Target, a PBS lyase HEAT-like repeat protein from Methanomicrobiales: MAAAAALGKSGNPSATAPLIHALSDPHPRVRRECIHALGRLGDSDAVPSLIAAIANADTETRIAGIAALGRIRDPRAIPSLISCLKDSDDRVRTGAADVLGRLGDPRAIGPLETLGSDPFSGVRESADAAIAKIRKRRVSHG

Starting design, a 91-residue minibinder: SSKRLEKLVERREEAMQEMAKEGYKDPTEEELEEFIKKYQEKKEELKKEYEELVKEGEEEAEDAWVKLTVFAKVLEYFVKQMEEKIEKRKQ

Computed backbone of the complex, before any changes:
């Protein structure tokens, strides 16, 4: 992870580019493994490609993409993660709430509050926990 | 069984880091050829480990196949780039 990132800054190619290229593989398991690898690398250059890869993707790929964006922690993902709070799948909504809570951006509070009436208790609990994390971070700074 | 898969995943990560480190220097033609040889040897080693998991009937063989496939795509990308550097230096 650190060695690959350091080498990328020296002008040599990192694993980010070939993994982004492999996001087009016809096998969904291969695509999801590339998403996991991009998350582990932590290279924020992958963020636009990860956002695009989860658009119109199957549920498991959307879950993997949200997790990878959470590992990278680049704030450019926040609008897309907020959109995932409206996903049809409860696991996607739960994952997006968890990641937004960890990112700590107050822009997510309003959208997270809309999940208070979500039919799945796991989503409601994740949204409540995320709001608490975001507010706790604001108190610490203020 | 699951420990063998975990070791395969660790070898994949080590190979990716080693390949990236060696391929990111501005190496001599000899260093590029040695890198390509190491890549091919490592790829074959991981393929043999996967084939043993399949023979043993391990449930996790498909997961190992996916990880090997991603590893191969990354390494083939880097090998292709290195081959192009060698060809350009000869021109």

The site lay on the target's helices around P18, V30 and E33 and the neighbouring loops. The starting binder met it mainly with helix 3, where V66, T69, V70, V74, Y77 and F78 covered a largely nonpolar strip including target A17, P18, L19, V30 and C34. Binder K67 rested against target E33, and binder R12, E62 and K73 formed salt bridges with target E33, R29 and D25, respectively.

All structures and outcomes here are model predictions, untested by experiment. Each mutant was compared with the reference, the best design up to that point.

The mutant V66L, V74P, F78I ranked far worse than the starting design. On helix 3, V66 had touched target R29, V30 and E33, while V74 and F78 had shared target P18. The mutant could not be placed on the target with confidence. Proline lacks the amide hydrogen a helix needs, making V74P a plausible but unconfirmed cause.

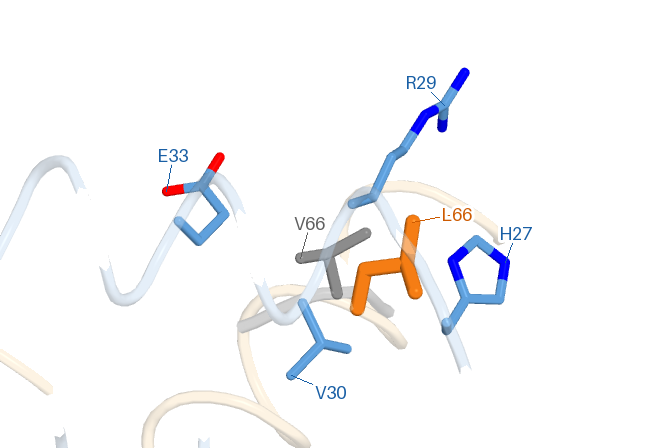
V66L beside target H27, R29, V30 and E33, with the old side chain gray, the new one orange and target residues blue. The close-ups each come from a single predicted structure, whose polar contacts are dashed; a bond that most other predictions lack is treated as absent in the text.

With V70M, V74F and F78V, predicted binding was much weaker, and again no reliable pose emerged. V70 had sat against target E33 and C34, and V74 against target P18 and L19. Enlarging both valines while shrinking F78 kept the face hydrophobic but may have spoiled its fit.

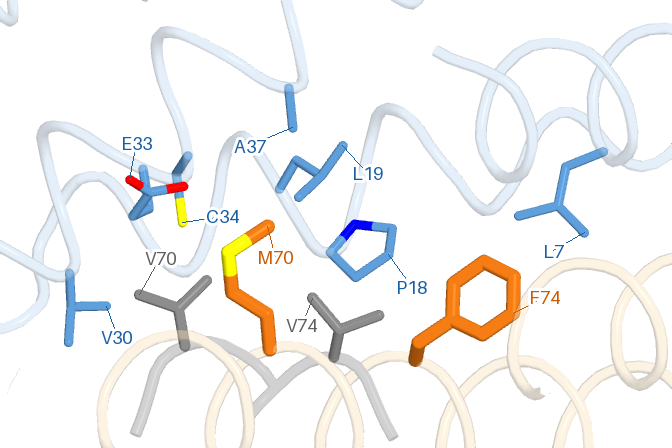
V70M and V74F with target P18, L19, V30, E33 and C34.

The combination V9T, Y24R, K43R was predicted to bind far more tightly and became the reference. Positions 9 and 43 had no lasting target contact before or after. On helix 1, Y24 had leaned on target P13; in the shifted pose, the backbone of R24 hydrogen-bonded to the backbones of target N12 and S14. Binder M16 also met target E33, and binder K25 formed salt bridges with target D43 and D45. The gain may have come from this repositioning, but no mutation was tested alone.

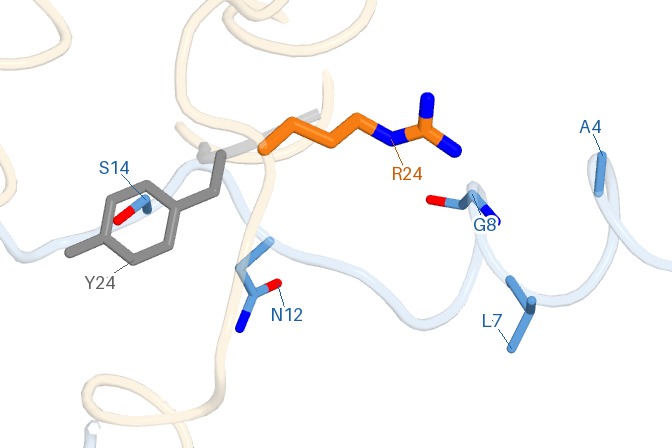
Y24R near target N12 and S14, with the old binder superposed on the new pose.

Q17R, F35D and D63P together ranked far worse. Q17 had only grazed target R40, F35 on helix 2 had covered target N12 and P13, and D63 had lain near the like-charged target E33. None of the replacements kept a stable contact, and the binder moved, losing the R24 backbone bonds. Either swapping a packing ring for a charge or putting proline in helix 3 could have been responsible.

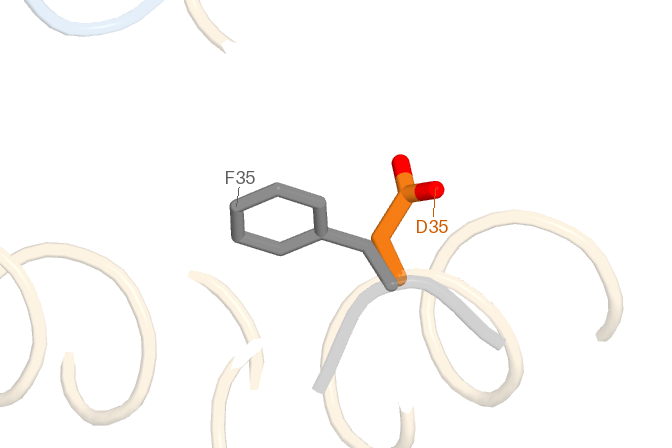
F35D with the old binder superposed on the new pose and no target residue close enough to draw.

The mutant E22L, D63M, Y77H was expected to be a much weaker binder. Position 22 lost a faint contact with target L41, and M63 only brushed target R29. Y77 had covered target A17 and P18, whereas the smaller H77 reached only P18. The pose shifted, bringing binder Q81 and M82 onto target P13. Reduced coverage at position 77 may have contributed.

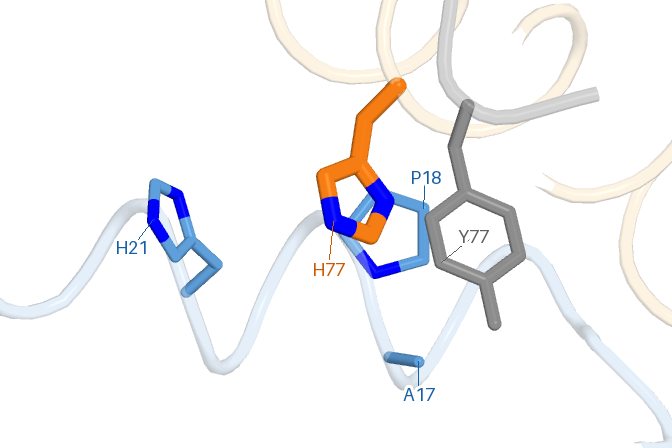
Y77H with target A17, P18 and H21, the old binder superposed on the new pose.

M16W alone was predicted to be strongly deleterious. On helix 1, methionine had rested against target E33; tryptophan hydrogen-bonded to that residue and packed against target A37 in the same overall pose. These contacts did not explain the loss, although a rigid ring may fit here less easily than a flexible chain.

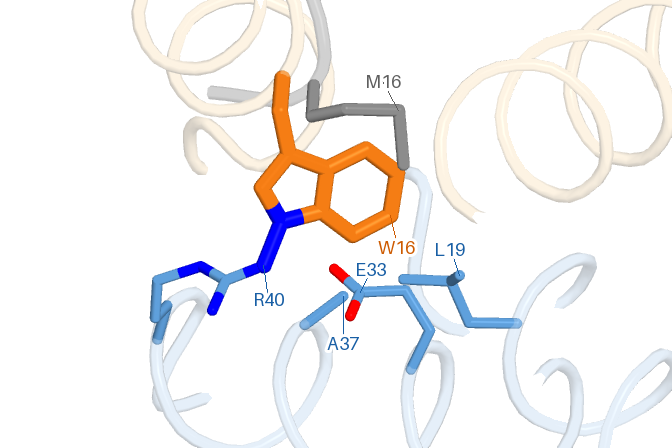
M16W among target L19, E33, A37 and R40.

Predicted binding was far weaker for R24L, F35M, D63E. L24 touched target S10 instead of bonding to the backbone of target N12 and S14, M35 lost the phenylalanine's contacts, and E63 just reached target R29. The binder slid toward target A3 and L7, and its K25 salt bridges broke. The nonpolar contacts gained there apparently did not compensate.

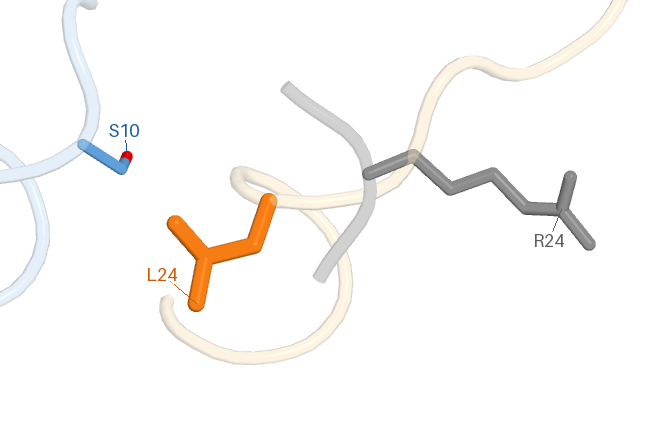
R24L beside target S10, with the old binder superposed on the new pose.

E18A, A20H and G23S, all on helix 1, ranked worse as a set. Positions 18 and 23 lost light contacts around target N12. A20 had skimmed target A37, R40 and L41, whereas H20 lay against target P13, S14 and A15 and hydrogen-bonded to the P13 backbone. The pose changed and the R24 backbone bonds disappeared, perhaps because larger side chains needed room where the helix approached the target.

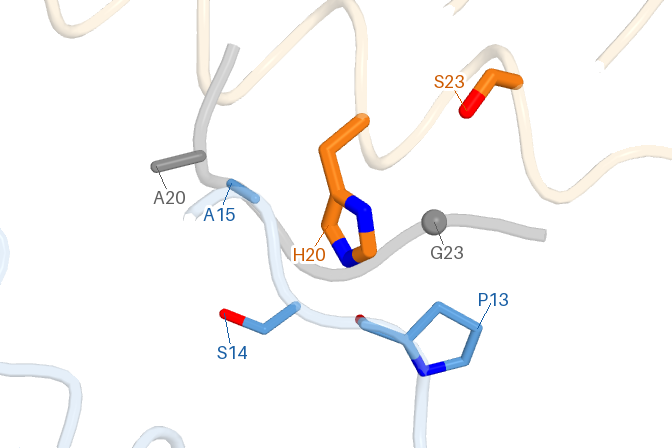
A20H and G23S near target P13, S14 and A15, with the old binder superposed on the new pose.

The single mutant E22Y was predicted to bind more weakly. The glutamate had made only glancing contact with target L41, and tyrosine found no steady partner. The binder shifted and lost its M16 contact and R24 backbone bonds, but the local contacts gave no clear reason why.

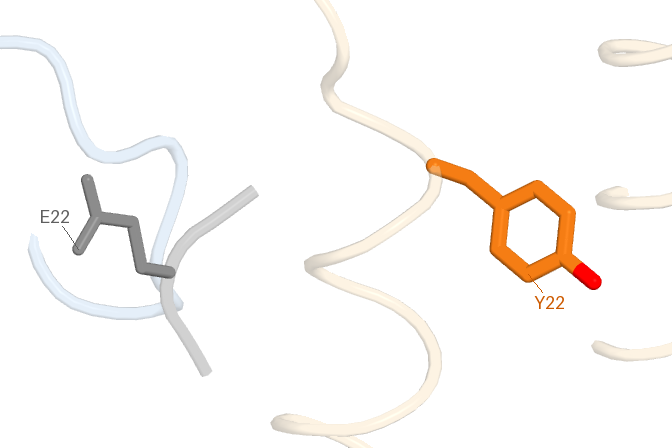
E22Y with the old binder superposed on the new pose and no target residue within drawing range.

Y77D ranked far worse. Aspartate still touched target P18 and gained a hydrogen bond to target H21, but it left target A17 uncovered and the pose moved. Like the earlier histidine mutant, this suggested that the nonpolar A17 and P18 patch prefers a broad ring to a smaller, more polar group.

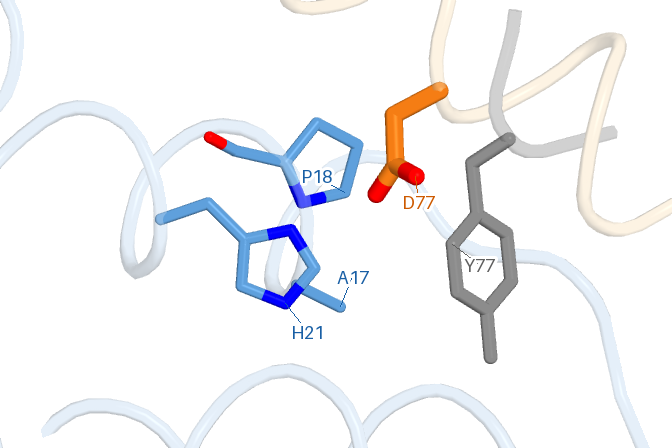
Y77D with target A17, P18 and H21, the old binder superposed on the new pose.

For M16Y, predicted binding was much weaker. Tyrosine kept contact with target E33, hydrogen-bonded to its backbone and reached target A37 as the pose shifted. As with tryptophan, added contacts brought no benefit, which suggested that position 16 accommodates aromatic bulk poorly.

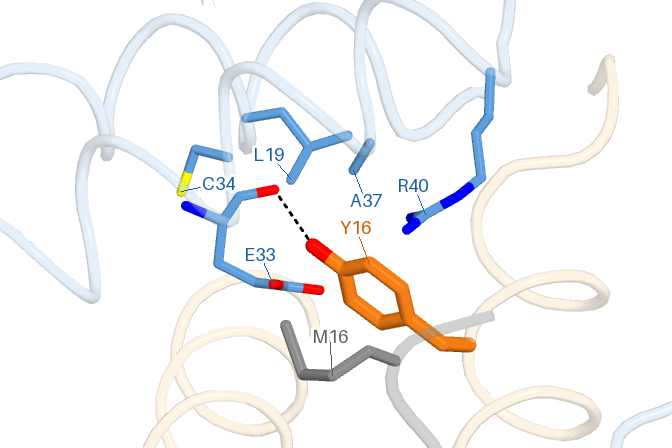
M16Y among target L19, E33, C34, A37 and R40.

R24F was expected to make a far weaker binder. Phenylalanine had no consistent target contact, so the backbone bonds to target N12 and S14 were gone, and the shifted binder also lost its K25 salt bridges. Those bonds did not involve the arginine side chain, so its role may have been indirect. This mutant showed that the identity of residue 24 mattered to the prediction by itself.

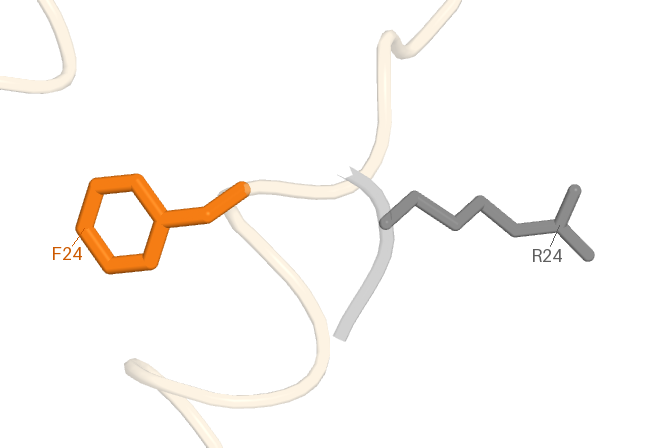
R24F with the old binder superposed on the new pose and no target residue near enough to show.

The mutant M19Q, R24L, K25R also ranked far worse. M19 had lightly touched target A15, L19 and A37, and K25, in a loop, had paired with target D43 and D45. In the altered pose, none of the new residues held a contact. Keeping a positive charge at 25 was not enough to preserve the salt bridges, which had also vanished in the other mutants lacking R24.

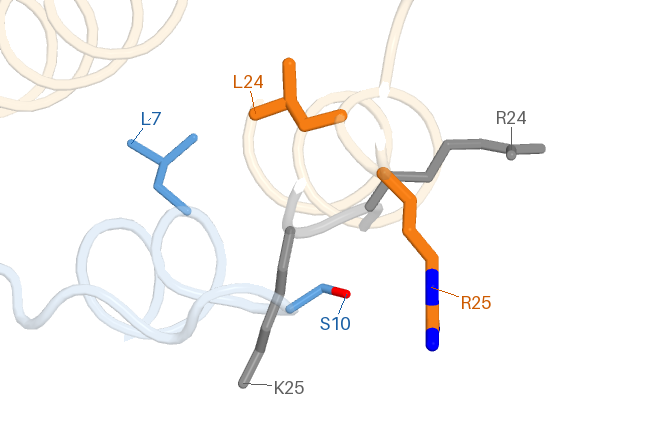
R24L and K25R near target L7 and S10, with the old binder superposed on the new pose.

Together, M16R, Q17I and F35L were predicted to be strongly deleterious. R16 grazed target S10 rather than pairing with target E33, I17 lost the slight contact with target R40, and L35 only brushed target N12 and S14. Binder P27 and L32 came off target P13 as the pose moved. Weaker packing around that loop may have contributed, though the mutations could not be separated.

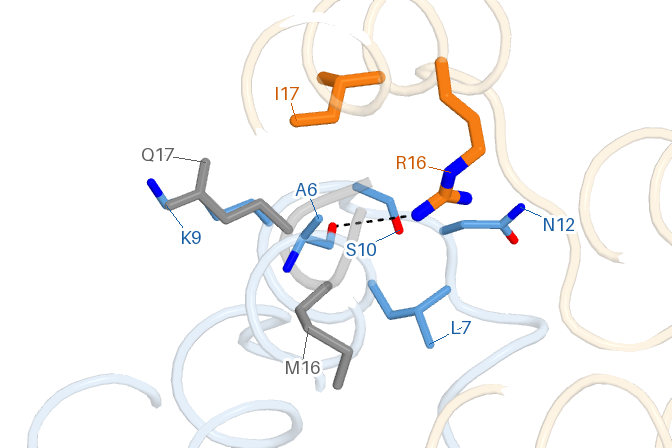
M16R and Q17I near target A6, L7, K9, S10 and N12, with the old binder superposed on the new pose.

K67E, K73D and F78L gave much weaker predicted binding and no trustworthy pose. In the reference, K67 and K73 formed salt bridges with target E33 and D25, and F78 lay on target P13 and P18. Reversing both charges would set acids against acids, a likely penalty, while leucine offered less surface to the prolines.

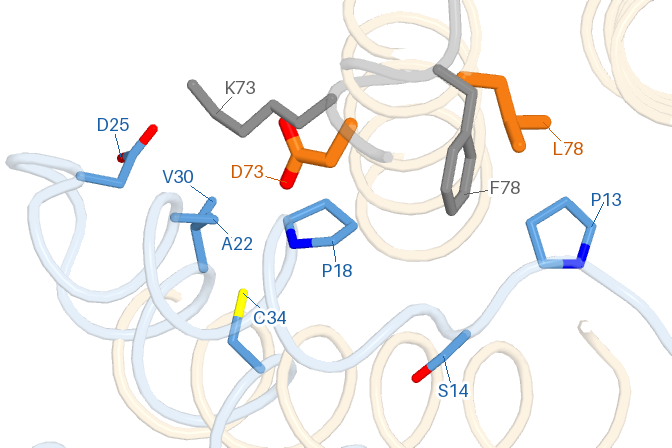
K73D and F78L with target P13, P18, D25 and V30, the mutant superposed on the reference pose.

K67A was predicted to bind more tightly and became the new reference. Alanine gave up the lysine's packing and salt bridge with target E33 and made no lasting contact itself. The binder shifted so that its R12 paired with E33 instead and its T9 met target R40. Removing the long lysine may have let helix 1 settle differently, and alanine also favors helices. The M16 contact and R24 backbone bonds were lost here too, so neither was required for a good ranking.

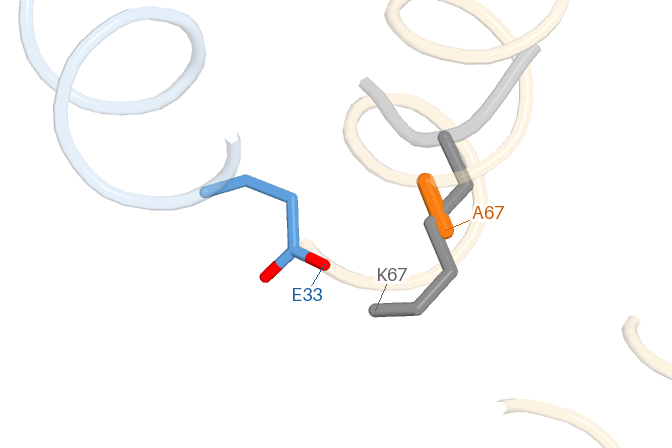
K67A beside target E33.

Against this reference, R12D, R24K, W65Y ranked far worse. D12 lost the arginine's packing and salt bridge with target E33, Y65 lost the tryptophan's contact with target H27, and K24 touched target P13 just as R24 now did. With the overall pose unchanged, the losses at 12 and 65 were the likelier causes, though neither was isolated.

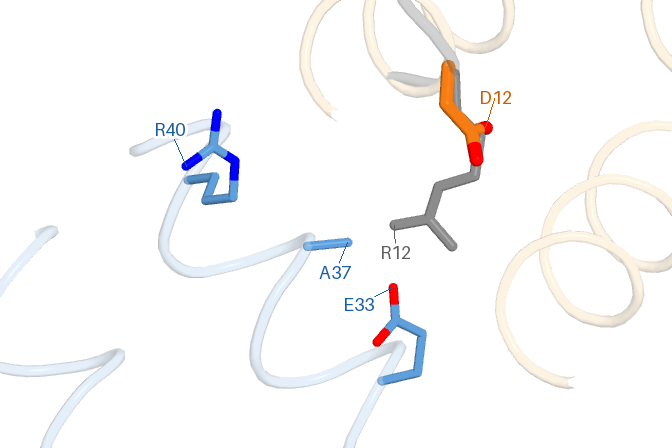
R12D with target E33, A37 and R40.

The best design carried V9T, Y24R, K43R and K67A, ranked far better than the start and had a confidently predicted interface: SSKRLEKLTERREEAMQEMAKEGRKDPTEEELEEFIKKYQEKREELKKEYEELVKEGEEEAEDAWVALTVFAKVLEYFVKQMEEKIEKRKQ

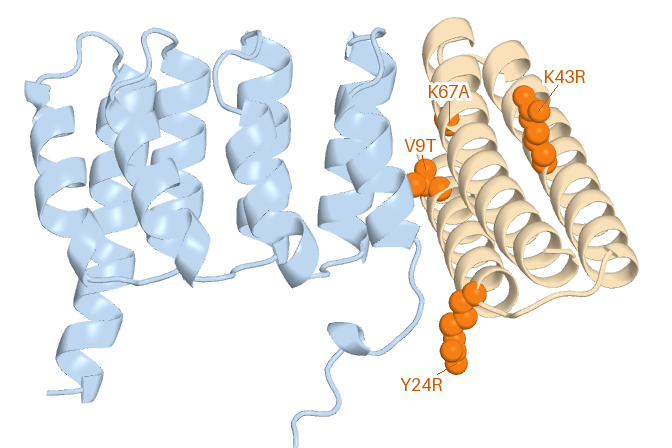
The final complex, with the target pale blue, the binder pale orange and side chains that differ from the start as orange spheres.

The predictions favored a binder whose helix 3 fitted the target's nonpolar strip closely: valines at 66, 70 and 74, F78 over target P18, and Y77 across target A17, P18 and H21. Of these, only Y77 was tested alone. In the final model, charged partners surrounded this core, with binder E62 and D63 at target R29, binder K73 at target D25, binder R12 at target E33 and binder E13 at target R40. Binder W65 covered target H27, while binder Q17, A20 and R24 lay along target P13 to A15.

Single mutants favored alanine over lysine at binder position 67, arginine over phenylalanine at 24, glutamate over tyrosine at 22, tyrosine over aspartate at 77 and methionine over tryptophan or tyrosine at 16. Combined mutants argued, less directly, against proline in helix 3, resizing its core side chains, replacing F35 and placing acids opposite target D25 or E33. An added hydrogen bond was no guarantee of stronger predicted binding, and a salt bridge could be given up when the binder was able to form another.